# Editing a nanobody against a nucleoside 2-deoxyribosyltransferase-like protein

How can a binder grip a surface where acidic and basic side chains lie among hydrophobic ones? Burying a charge costs water contacts, so shape and charge must be matched together. This is the problem posed by a nucleoside 2-deoxyribosyltransferase-like protein from Chitinophagaceae. All structures and effects here come from computer prediction, and none has been confirmed by experiment.

Target: MNVFNPPQRVIAHQRKIIFLAGSIEMGAAKEWQQQAIELFDSLIPEEEKNDYLILNPRRPDWDSSWKQAYEDPQFYQQVKWELSSLQKANYVLVYFDPATKSPVSMLELGAFHHKAIVVCPDGFWRKGNIDIFCEEFLIKQVADLENAVKLIVAD

Starting nanobody, the initial lead: QVQLVESGGGSVQAGGSLRLSCAASGNTSRLYTMGWFRQAPGKEREGVAALNIRDGKTYYADSVKGRFTVSLDNAKNTVYLQMNSLKPEDTALYYCAAVSWRLLRRILNPALYDYWGQGTQVTVSA

Residues are numbered sequentially along each chain, not by an antibody scheme. Every edit is in the binder.

1. What do R30->L and Y32->F do in CDR1? Computed binding goes up, and this becomes the current lead. L30 gives up arginine's hydrogen bond to target H113 but stays against F137 and L138, while F32 gains contact with target H114. Framework Q1 loses its hydrogen bond to target E135. Nonpolar side chains appear to suit this patch, though neither edit can be credited alone.

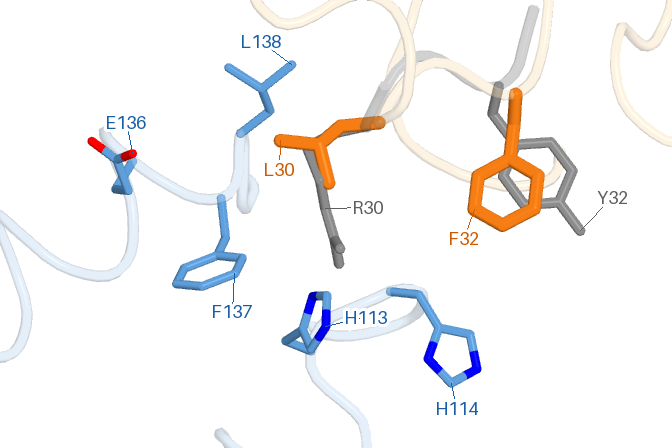
R30->L and Y32->F near target H113, H114, F137 and L138, with old side chains gray, new ones orange and target residues blue. In every panel, a dashed line is a polar contact in that particular model; the text follows the consensus of the predictions, so the two can differ.

2. How does the current lead take N27->S and L30->F in CDR1, with L103->V and A111->W in CDR3? Computed binding goes down sharply, and the edits are dropped. N27 had hydrogen-bonded to the target's E136 backbone and L30 lay against F137 and L138, while binder positions 103 and 111 only grazed the target. The variant cannot be placed reliably, so the cause stays open.

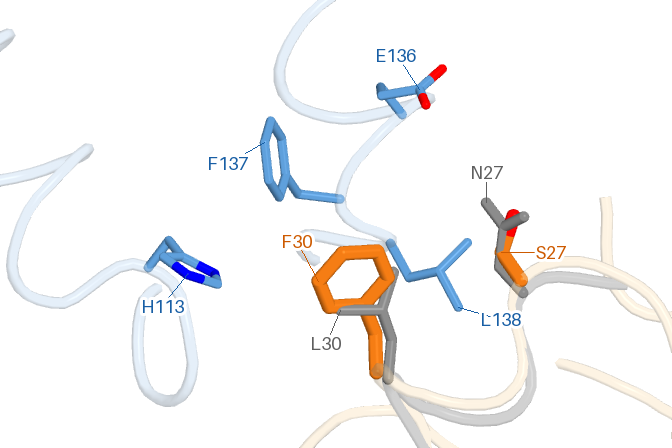
L30->F and N27->S near target H113, E136, F137 and L138.

3. What follows from L30->I, L103->K, L104->Q and R105->K? The set is predicted to be strongly deleterious and is discarded, with no dependable binding geometry. L104 had rested against target K16, N90 and Y91, and R105 formed salt bridges with target E48 and D51. Lysine keeps the charge but lacks arginine's broad hydrogen-bonding group, one possible cause among several.

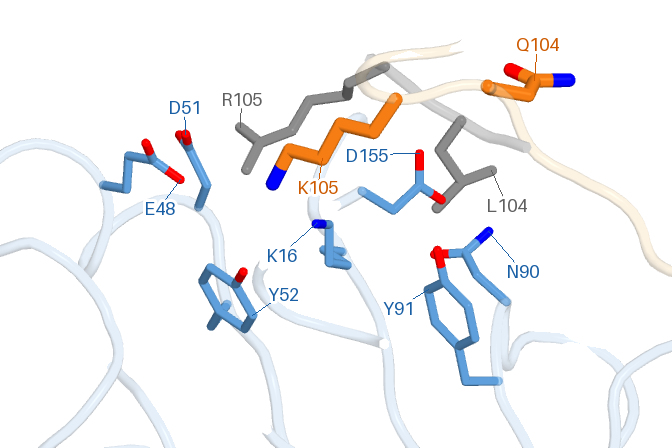
R105->K and L104->Q, overlaid on the earlier pose, near target E48, D51, N90 and Y91.

4. Does R102->Q in CDR3 matter? It is predicted to be neutral, so the current lead stands. Arginine only brushed target D155 and glutamine makes no lasting contact, suggesting that this charge contributes little.

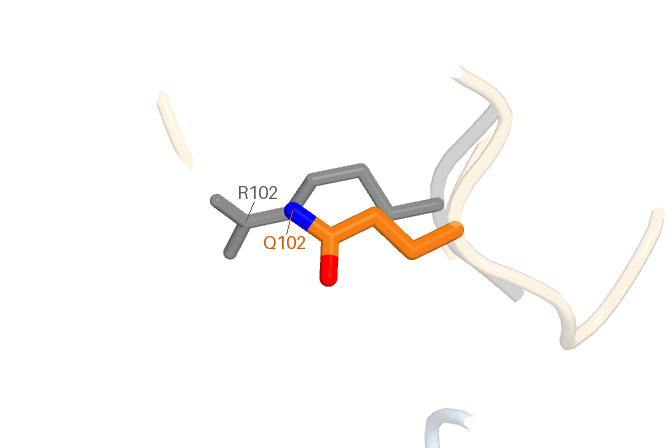
R102->Q, with no target residue near enough to show.

5. What happens with I107->P in CDR3? Computed binding goes up, and the edit is kept. Isoleucine had no stable contact, and proline merely skims target D155. Elsewhere, binder W101 gains a hydrogen bond to the target's A116 backbone, and binder L103 and R105 settle against D155. Proline restricts the backbone, so it may hold the loop in a shape that fits.

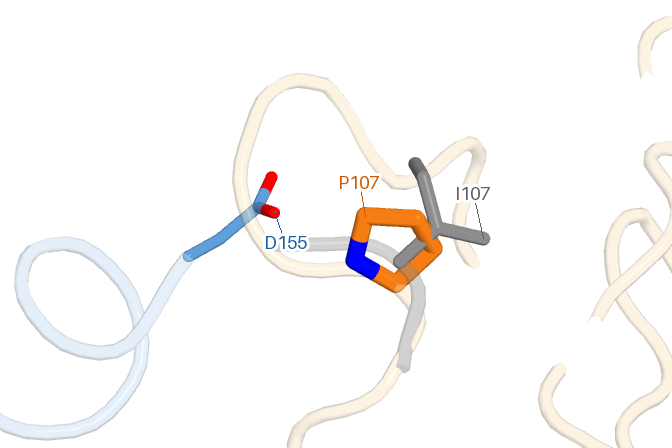
I107->P beside target D155.

6. What is the effect of L112->Y in CDR3? Computed binding goes down steeply, and leucine stays. It nestles against target A154 and D155 while its backbone hydrogen-bonds to target K140. The variant has no trustworthy pose, but a larger ring with a polar tip may fit poorly there.

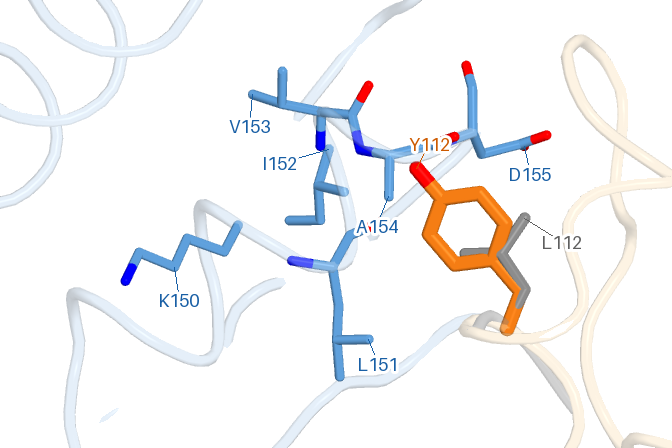
L112->Y, overlaid on the earlier pose, near target L151, A154 and D155.

7. How do R105->Y and L112->R fare together? They are predicted to be highly deleterious and are set aside, with the binder's placement uncertain. Tyrosine cannot replace the salt bridges to target E48 and D51, and arginine brings charge where leucine met target A154. Either could account for the loss.

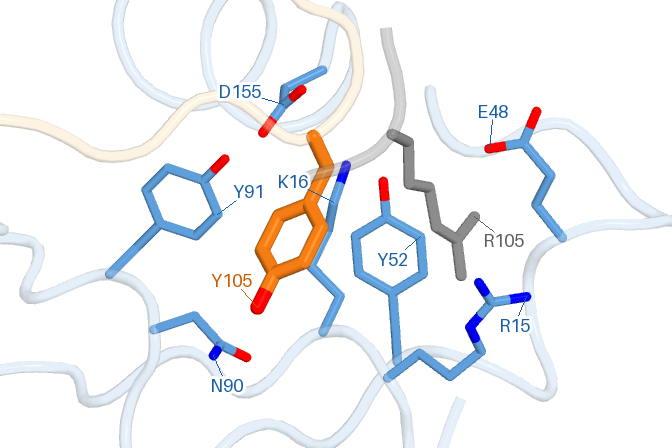
R105->Y, overlaid on the earlier pose, near target K16, E48 and D155.

8. What comes of N27->R, T33->S, V99->D and L103->I? The combination is predicted to be beneficial and becomes the current lead. R27 keeps the hydrogen bond to the target's E136 backbone and adds a salt bridge to its side chain. D99 forms a salt bridge with target K140, which valine scarcely reached. S33, like threonine, makes no steady contact, and I103 loosens contact with target D155. The new charge pairs plausibly explain the gain, but neither is isolated.

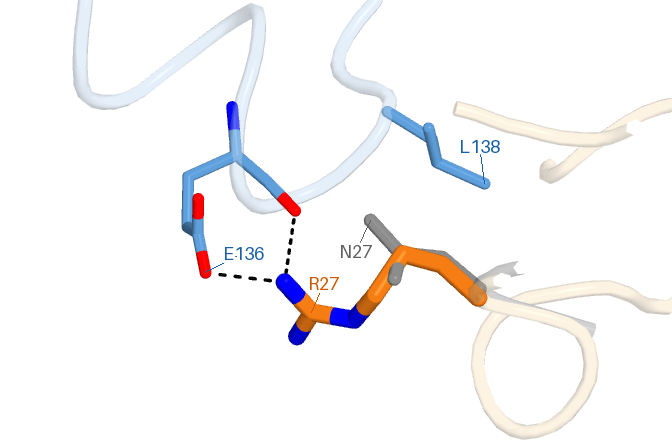
N27->R near target E136 and L138.

9. What about S100->D and I103->T in CDR3? Computed binding goes down heavily, and both are rejected. S100 had lain against target L138 and hydrogen-bonded to its backbone; aspartate hardly reaches it, and T103 loses touch with target D155. The binder shifts, its R27 leaving target E136, and new contacts, including a salt bridge from binder R102 to D155, do not compensate. A carboxylate may be unable to replace serine's hydrogen-bond-donating hydroxyl.

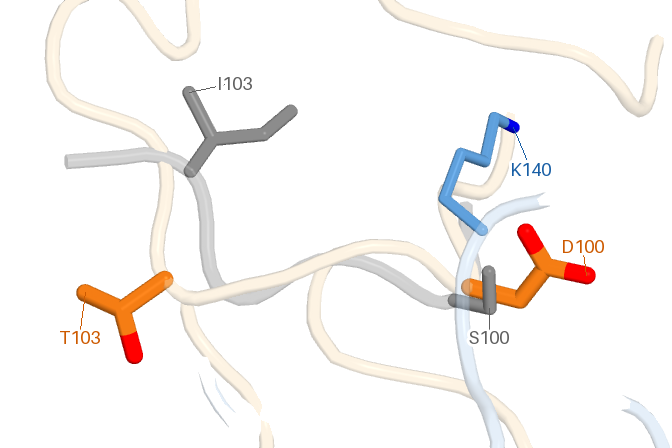
S100->D and I103->T near target K140, with the old binder overlaid on the new pose.

10. What does L112->Q do alone? It is predicted to be severely deleterious, yields no reliable pose and is not kept. Glutamine is close to leucine in size, so bulk alone is an unlikely explanation. Together with the tyrosine result, this suggests that the spot by target A154 and D155 prefers a compact, nonpolar partner.

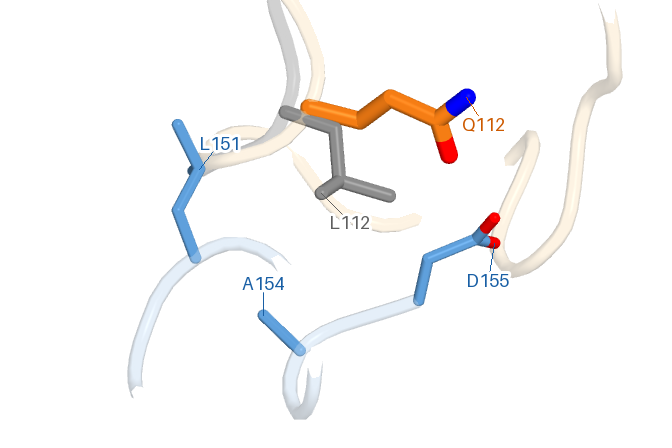
L112->Q, overlaid on the earlier pose, near target L151, A154 and D155.

11. Where do R54->G in CDR2 and D99->I in CDR3 take the design? Computed binding goes down a long way, leaving the current lead in place. Binder position 54 has no persistent contact in either form. I99 loses the salt bridge to target K140, and the hydrogen bonds from binder W101 to A116 and binder L112 to K140 also vanish. This points toward D99, although glycine could disturb the binder indirectly.

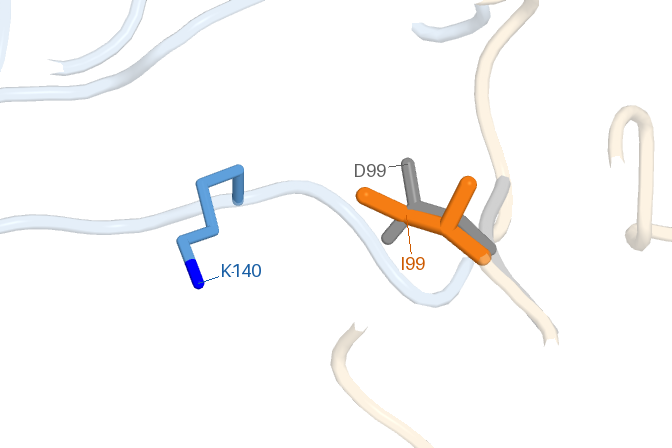
D99->I beside target K140.

12. What results from R27->N, D99->Q, R106->F and L112->Q? Computed binding goes down drastically, the pose is unresolved, and nothing carries forward. The edits remove the charges that paired with target E136, K140 and E48. However, L112->Q was already very damaging alone, so this step says little about the others.

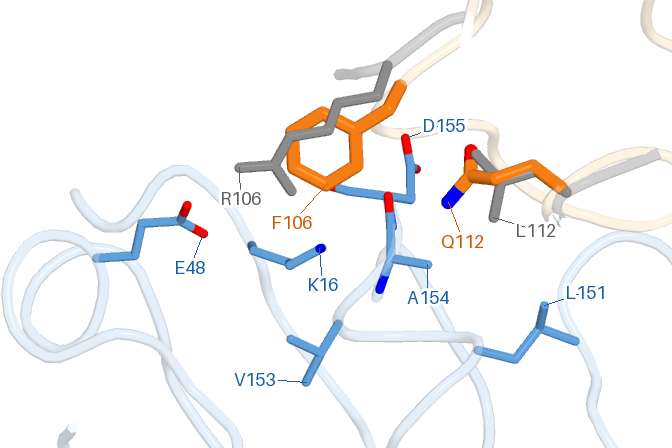
R106->F and L112->Q, overlaid on the earlier pose, near target E48, V153, A154 and D155.

13. How does CDR1 respond to R27->N with F32->R? The pair is predicted to be neutral, and the current lead is retained. N27 loses the salt bridge to target E136 but keeps the hydrogen bond to its backbone and regains contact with L138. R32 only grazes target H114. Unless the edits offset each other, neither the salt bridge nor the ring is essential.

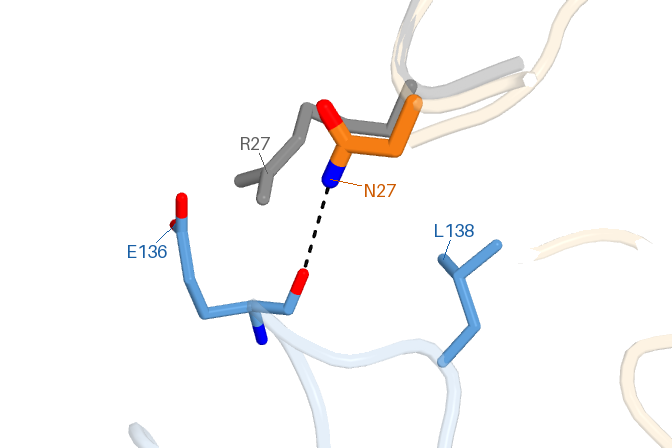
R27->N near target E136 and L138.

14. What does L104->T change in CDR3? Computed binding goes down greatly, so leucine remains. L104 lay against target N90, and its backbone hydrogen-bonded to target D155. Threonine keeps only a faint contact with D155. Shorter and branched next to the backbone, it may both fall short and distort the loop.

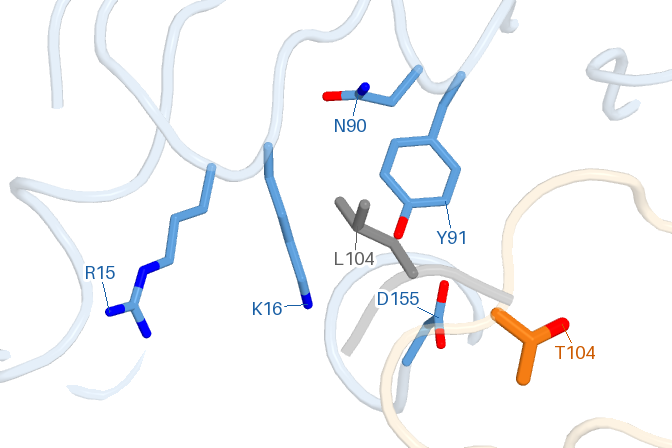
L104->T near target N90, Y91 and D155.

15. What is the result of L30->Y with R106->Y? They are predicted to be strongly deleterious and are not adopted. Y30 still meets target F137 and L138. Y106 stays against target D155 but loses arginine's salt bridge to E48 and its hydrogen bonds to the V153 and D155 backbone. Those losses make R106->Y the likelier cause, though it is not tested alone.

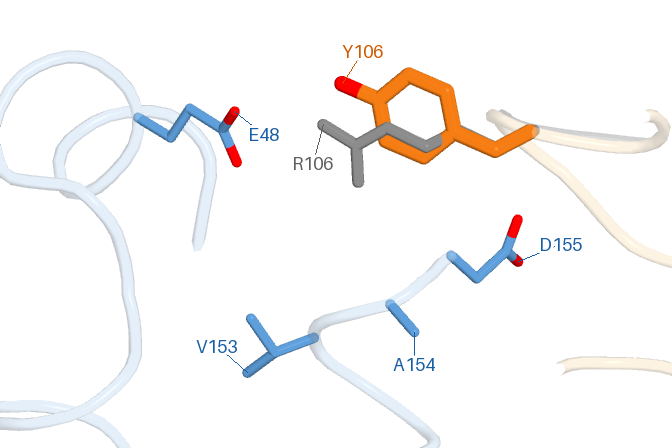
R106->Y near target E48, V153, A154 and D155.

The best design comes from step 8 and carries R30->L, Y32->F, I107->P, N27->R, T33->S, V99->D and L103->I. Its predicted binding is far better than that of the start, and its interface is modelled with confidence.

Final nanobody: QVQLVESGGGSVQAGGSLRLSCAASGRTSLLFSMGWFRQAPGKEREGVAALNIRDGKTYYADSVKGRFTVSLDNAKNTVYLQMNSLKPEDTALYYCAADSWRILRRPLNPALYDYWGQGTQVTVSA

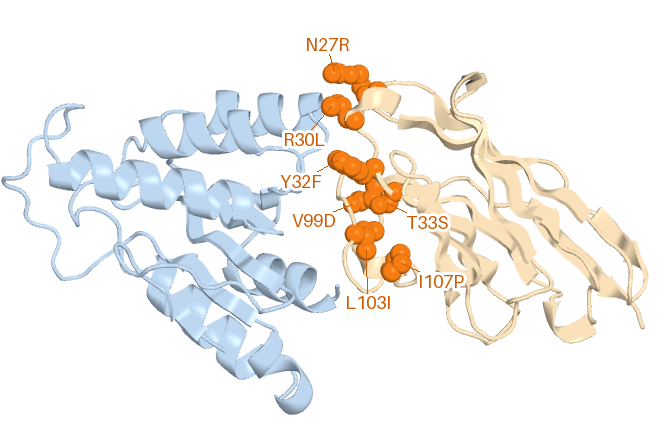
The final complex, with the target pale blue, the binder pale orange and side chains changed from the start as orange spheres.

What does this target want? The predictions favor an interface carried mainly by CDR3. Nonpolar leucines belong at binder positions 104 and 112, against target N90 and A154, and proline at 107 appears to support the loop. Binder W101, never edited, lies against target Y91, I117 and L151.

Around these, the predictions favor arginines at binder positions 105 and 106 facing the acidic E48 and D51 region, aspartate at 99 facing K140, and serine at 100 for the L138 backbone, though these preferences rest on combined edits. In CDR1, L30 suits target F137 and L138, while binder positions 27 and 32, like 102 in CDR3, seem more tolerant. The clearest things to avoid are polar or aromatic replacements for L112 and a short, polar residue at 104; removing the charges at 99, 105 or 106 also looks risky.